The site on this antibiotic biosynthesis monooxygenase from Chloroflexota posed a problem of mixed chemistry. A largely nonpolar surface of leucine, isoleucine and alanine lay between an acidic helix and a stretch of loop and strand with exposed backbone, so a binder had to cover hydrocarbon while accommodating the polar groups around it.

Target sequence: MPAYGCYVKFTTQPGQRDALVEHLLSAAAFIEKAAGCELYIINTSPTEPESVWVTEVWRSQEEHDASLTIEGAQAAIKQVLPLLAGSPEKIDVLPVGGKGLSLA

Starting minibinder, 93 residues: SLLIRILRNFRRTLRRDKKATTRKTIQKLIQFLMDITDELIAEAKKHPEEDEAEVAALAAAGGGGGGGSPIAKIIRIYFFLQWFLNMILRRRQ

In silico complex, binder last:
Amino acid sequence: MPAYGCYVKFTTQPGQRDALVEHLLSAAAFIEKAAGCELYIINTSPTEPESVWVTEVWRSQEEHDASLTIEGAQAAIKQVLPLLAGSPEKIDVLPVGGKGLSLA
Amino acid sequence: SLLIRILRNFRRTLRRDKKATTRKTIQKLIQFLMDITDELIAEAKKHPEEDEAEVAALAAAGGGGGGGSPIAKIIRIYFFLQWFLNMILRRRQ
Repeated sequence: MPAYGCYVKFTTQPGQRDALVEHLLSAAAFIEKAAGCELYIINTSPTEPESVWVTEVWRSQEEHDASLTIEGAQAAIKQVLPLLAGSPEKIDVLPVGGKGLSLA
Repeated sequence: SLLIRILRNFRRTLRRDKKATTRKTIQKLIQFLMDITDELIAEAKKHPEEDEAEVAALAAAGGGGGGGSPIAKIIRIYFFLQWFLNMILRRRQ
């Protein structure tokens, strides 16, 4: 099965970046324990104070799909969405190799 | 109303996409989005004084920058559901 990766960008309302980071770190503590999660990093931008990026690598797309839950969606609607200035952005990628990637 | 038409069209899209996918986990998530959309329709019906120009402006802005009005909140949730659907189906936003 090919590995799956993505980059998700959140843009927050002014002053809400750190609140979003706190919520995302809390969610990440559960998601990174999910089967097939290889990398789940919460990033801030050095130049864009309202931007938060999530870097994900999963063993397979199917395992990433399996990590999506109704409870996670409800939490995002309740806790994350009010902090955002617009819809998140997502770029899907297929990791093919490199340091930090266990595809053997 | 314009808002209810937008939400009903989205619900129709959700039903179509649910039938088109064979992945049970994704089907359950789409059903959840349909349930939320039904709640948004019910909420929208409580605001018959809808300003069609406001709805159109919020829709053009992708749900961002709206005030705290009930209409703006409904539209903000709608765009998040649209993003979520596209994310689980690997579609462009």

Binder helix 2 laid Leu29 and Phe32 on the nonpolar surface, and helix 4 added Phe80, Trp83, Phe84, Met87 and Ile88, among others. Binder Arg23 and Arg90 both formed salt bridges with target Asp65. All structures were modelled, and all outcomes were predicted by scoring those models, with nothing measured. Each step was compared with the parent, the best design up to that point, and only a superior variant was carried forward.

## Step 1: R76E/R90A

The pair R76E/R90A was inferior by the score. Binder Glu76 only grazed target Leu81, where arginine had packed. Ala90 still touched target Gln61 but lacked Arg90's salt bridge to Asp65 and hydrogen bonds to Tyr4 and His64. Either replacement could have been responsible.

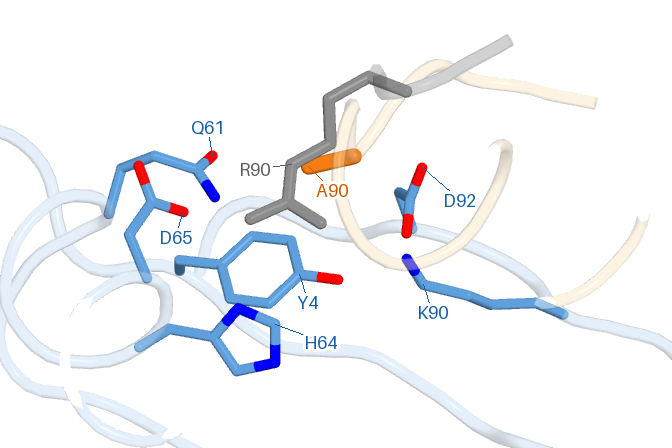
R90A, with the old side chain gray, the new one orange, and target residues including Tyr4, His64 and Asp65 blue. Only one of the repeated predictions is pictured each time, with dashes for its possible hydrogen bonds; the text follows the consensus of the predictions, so the two can differ.

## Step 2: L81I

L81I left the score essentially unchanged. Binder Leu81 in helix 4 had only brushed target Ile77, and its branched isomer made no lasting contact. So marginal a touch apparently contributed little.

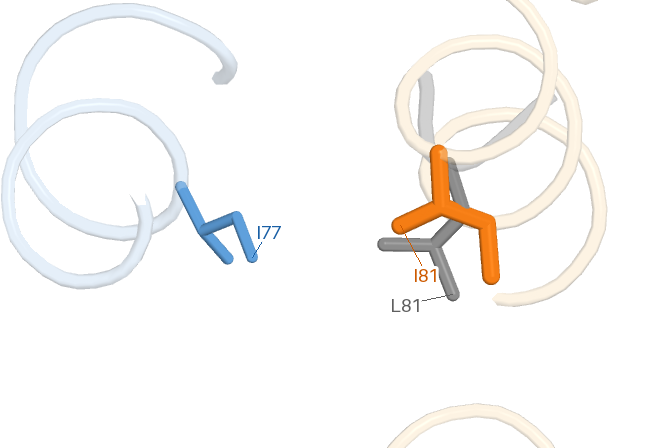
L81I beside target Ile77.

## Step 3: I77V

With I77V, the design was level with the parent. Although a carbon smaller, valine at this helix 4 position still rested on target Leu81, suggesting that either nonpolar side chain sufficed.

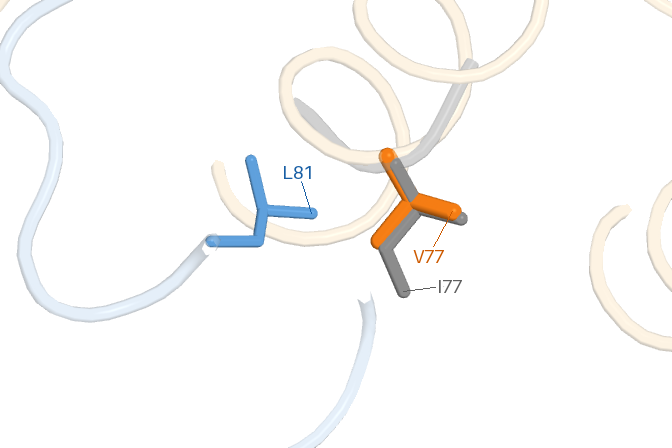
I77V beside target Leu81.

## Step 4: D51S

D51S made no appreciable difference to the score. It removed a negative charge from a binder loop, at a position where neither residue engaged the target.

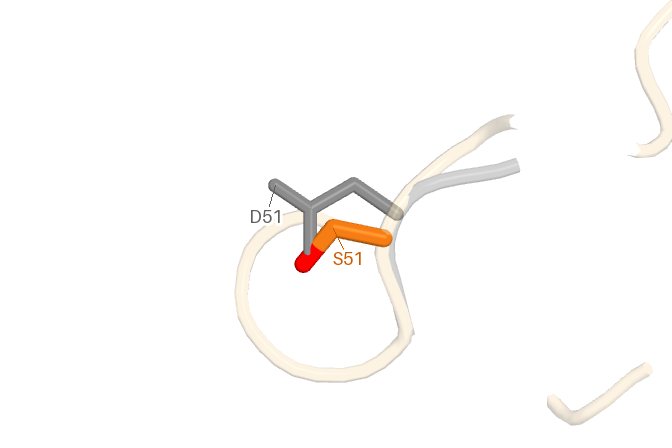
D51S, with no target residue close enough to draw.

## Step 5: I26V/M87Q/R90L

By the score, I26V/M87Q/R90L was inferior. Val26 and Leu90 both fell out of contact, depriving target Asp65 of a packing partner and a salt bridge. Gln87 hydrogen-bonded to target Lys90 but gave up methionine's contact with Leu68. The new bond apparently could not offset the combined losses.

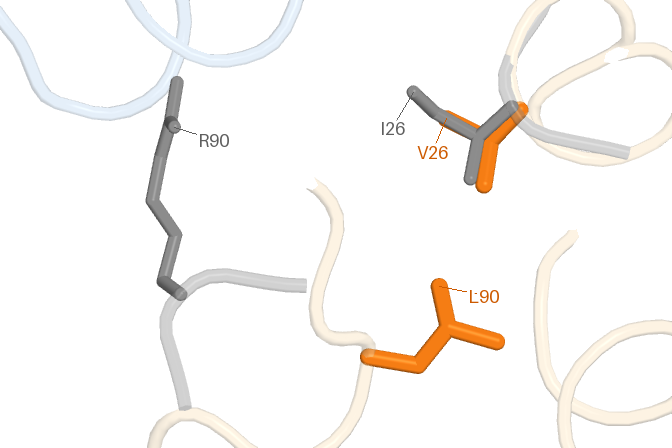
R90L and I26V, with the old binder superimposed on the new pose.

## Step 6: I88T

The single replacement I88T proved far inferior by the score. Threonine in helix 4 still met target Leu68, while binder Ile26 lost its contact with target Asp65. These modest changes did not explain so large a decline, though setting a hydroxyl against leucine in place of hydrocarbon may have carried a desolvation cost.

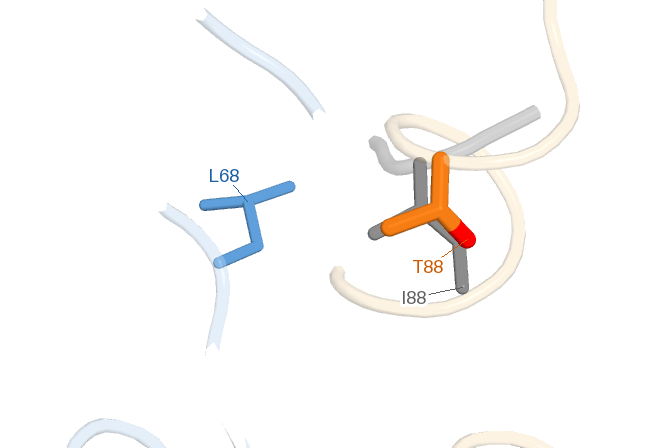
I88T beside target Leu68.

## Step 7: I36V/G66E/R92P

I36V/G66E/R92P was superior by the score and became the parent. Val36 in helix 2 packed against target Ile77, whereas the larger isoleucine had made no steady contact, implying a shift in the binder's seating. In the glycine-rich loop, Glu66 skimmed target Gln13, and neighbouring Gly65 gained a backbone-to-backbone hydrogen bond with target Ala85. Pro92, like the arginine before it, stayed clear of the target, and binder Arg90 lost contacts with target Tyr4 and His64. No one replacement could be credited.

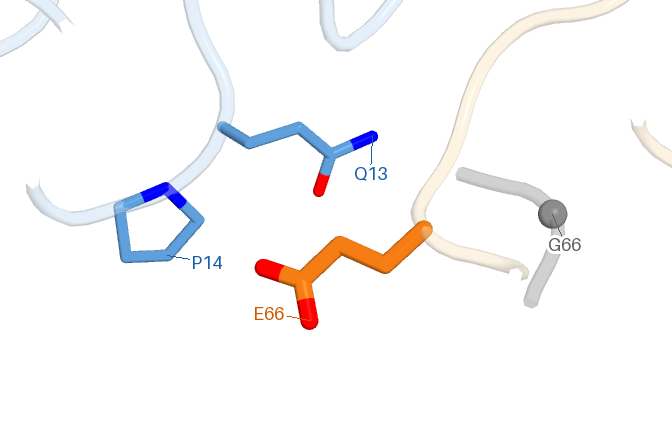
G66E near target Gln13 and Pro14, with the old binder superimposed on the new pose.

## Step 8: L29P/E66D/R90L

L29P/E66D/R90L gave a far inferior score. Binder Leu29 had covered target Leu68, Thr69 and Ile70; proline scarcely reached Leu68 and, lacking an amide hydrogen, may also have distorted helix 2. Leu90 touched target Gln61 and Asp92 but could form no salt bridge to Asp65. Asp66 made no lasting contact, and binder Gly65 lost its bond to target Ala85.

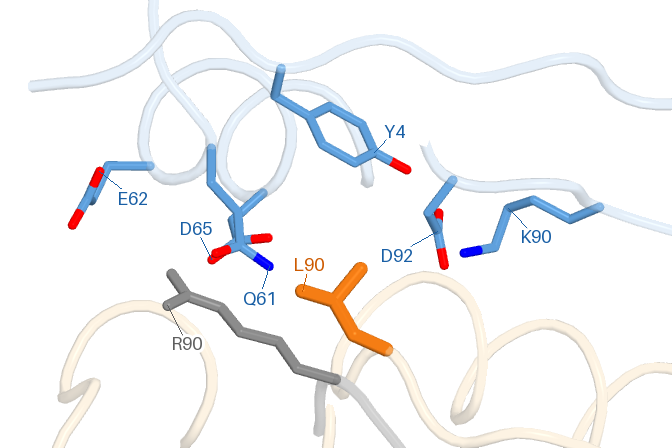
R90L among target residues including Gln61, Asp65 and Asp92.

## Step 9: G64K

G64K was superior by the score and was carried forward. Lysine, like glycine, only grazed target Ala85 and Gly86, while binder Phe80 gained contact with target Pro88. The local contacts offered no explanation, although replacing a glycine might have restrained the flexible loop.

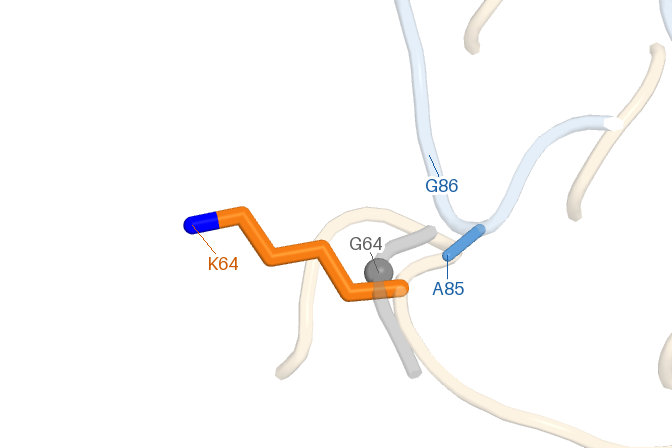
G64K beside target Ala85 and Gly86.

## Step 10: R90E

The charge reversal R90E was far inferior to the parent by the score. Arginine's packing against target Gln61 and salt bridge to Asp65 disappeared, and the new carboxylate lay near target Asp92. Binder Val36 and Gly65 also lost their contacts. Exchanging attraction for repulsion probably unsettled the wider interface.

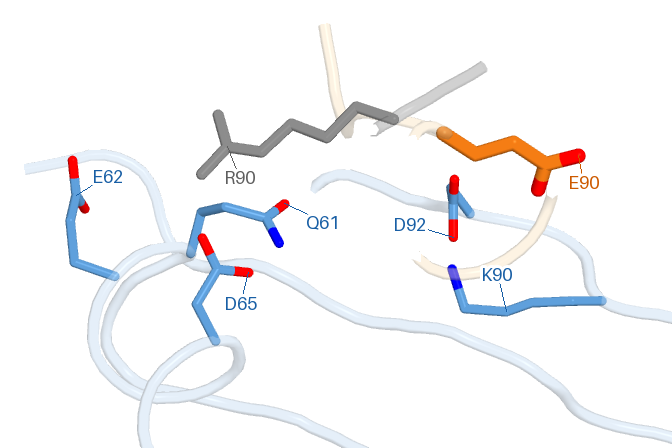
R90E among target Gln61, Glu62, Asp65, Lys90 and Asp92.

## Step 11: F32Q/I77V/R90A

The score for F32Q/I77V/R90A was far inferior. Gln32 kept contact with target Ile70 and Gln74 but not Ala73 or Ile77, which the aromatic ring had also covered. Ala90 made no steady contact, while Val77 remained on target Leu81. Since I77V alone had been neutral in an earlier parent, the lost ring and lost salt bridge were the likelier causes.

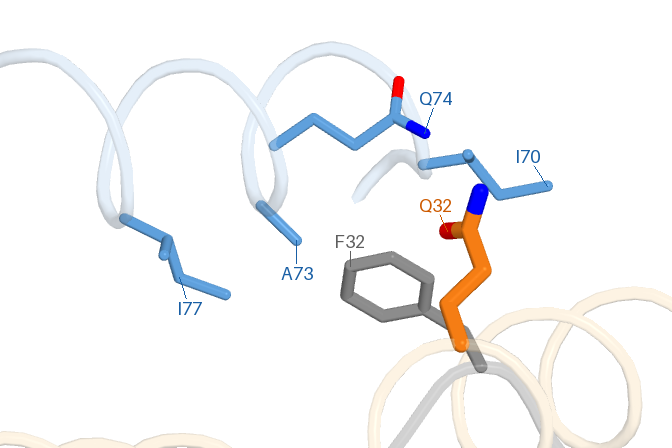
F32Q beside target Ile70, Ala73, Gln74 and Ile77.

## Step 12: A59V/E66S/K73Q

A59V/E66S/K73Q scored on a par with the parent and was not kept. Binder positions 59 and 73 were out of contact before and after. Ser66 brushed target Gln13, whereas Glu66 had by now settled against Pro14, so the glutamate appeared dispensable.

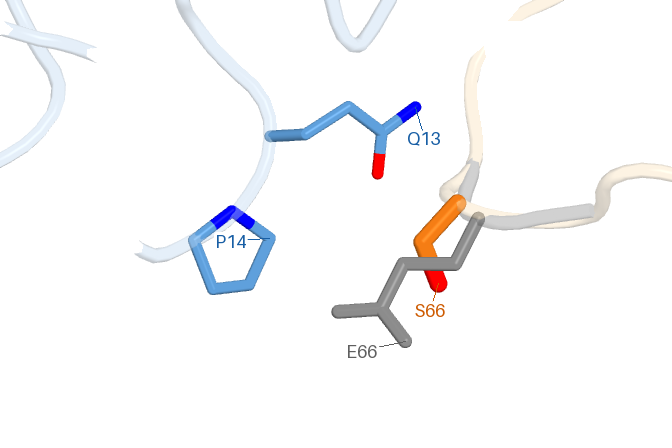
E66S near target Gln13 and Pro14.

## Step 13: R23M/R76L/R90K

R23M/R76L/R90K came out inferior by the score. Leu76 kept contact with target Leu81 and added Gly86 and Ser87, but neither Met23 nor Lys90 preserved a salt bridge to target Asp65. Positive charge alone therefore seemed insufficient at position 90, perhaps because lysine lacks arginine's reach and broad hydrogen-bonding edge, though this replacement was not tested alone.

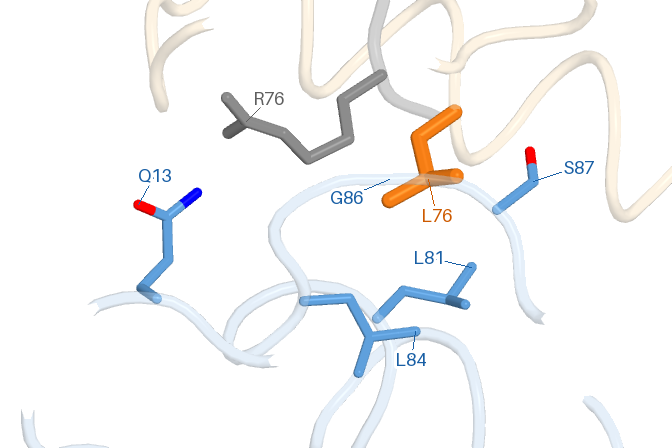
R76L near target residues including Leu81, Gly86 and Ser87.

## Step 14: D51P

D51P was about equal to the parent by the score. Proline stayed away from the target, as aspartate and serine had, and the binder loop apparently tolerated its restricted backbone.

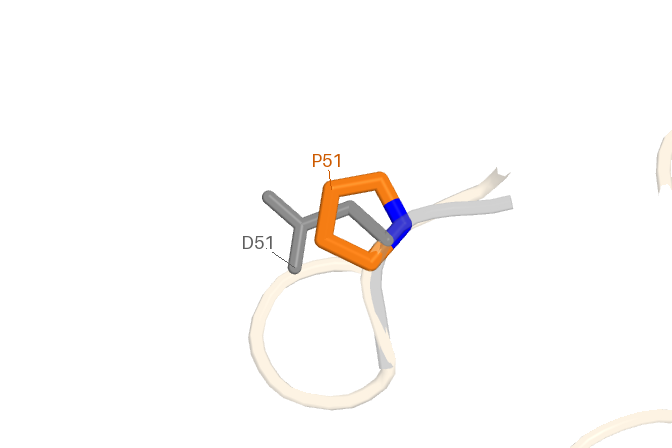
D51P, with no target residue near enough to show.

## Step 15: V36G

V36G made the design far inferior by the score. Removing the side chain ended its packing against target Ile77, and binder Gly65 and Glu66 lost contacts with target Gln13 and Pro14, respectively. Glycine's poor helix propensity may have compounded the loss by loosening helix 2.

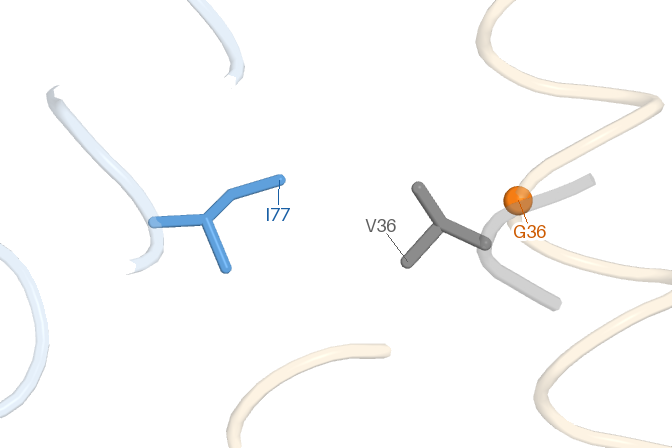
V36G beside target Ile77.

## Step 16: I26K/K73Q

I26K/K73Q earned a superior score, and both replacements were kept. In the parent, binder Ile26 no longer made steady contact; lysine packed against target Asp65 and formed a salt bridge with it. Position 73 remained outside the interface, and K73Q had been part of the neutral twelfth step. The new ion pair was thus the likelier cause, although it was not isolated.

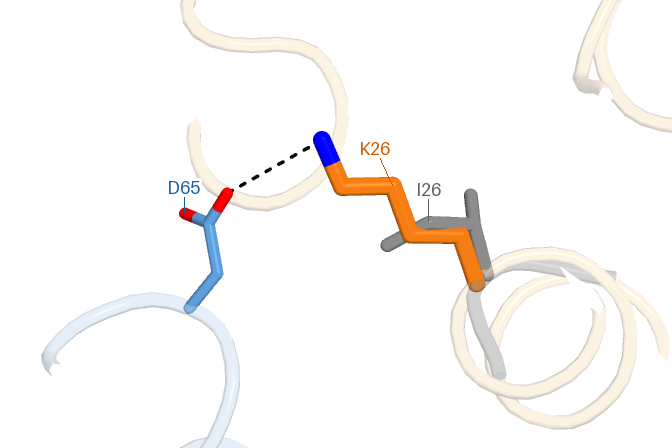
I26K beside target Asp65.

## Step 17: Q93Y

After Q93Y the score was much the same, and the parent stood. The binder's terminal tyrosine lay against target Lys90, which glutamine had only skimmed. Extra contact at a presumably mobile chain end seemed to be worth little.

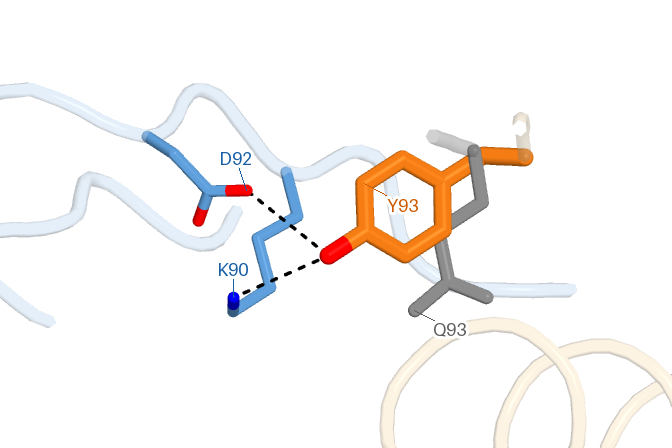
Q93Y near target Lys90 and Asp92.

## The resulting design

The best design came from step 16 and carried I26K/I36V/G64K/G66E/K73Q/R92P. It was far superior to the start by the score, and its interface was predicted with confidence.

Final sequence: SLLIRILRNFRRTLRRDKKATTRKTKQKLIQFLMDVTDELIAEAKKHPEEDEAEVAALAAAGGKGEGGSPIAQIIRIYFFLQWFLNMILRRPQ

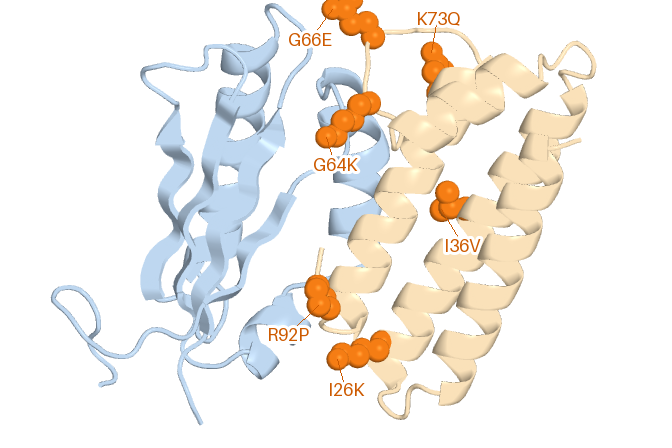
The final complex, with the target pale blue, the binder pale orange and side chains that differ from the start as orange spheres.

The predictions favored a nonpolar centre built from two binder helices. Leu29, aromatic Phe32 and a small aliphatic residue at 36, together with isoleucine or valine at 77, Phe80, Phe84, Met87 and Ile88, suited the target surface from Leu68 to Leu81. At one edge, binder Gly65 and Trp83 hydrogen-bonded to the backbone of target Ala85 and Pro88. The case for positions 65, 80, 83 and 84 rested on modelled contacts alone, since none was replaced.

Opposite target Glu62 and Asp65, the predictions favored long cationic side chains: binder Arg23, Lys26 and especially Arg90, as every variant lacking it was inferior. They disfavored an acid at 90, threonine at 88 and glycine at 36 and, on the weaker evidence of combined replacements, proline at 29 and glutamine at 32 or 87.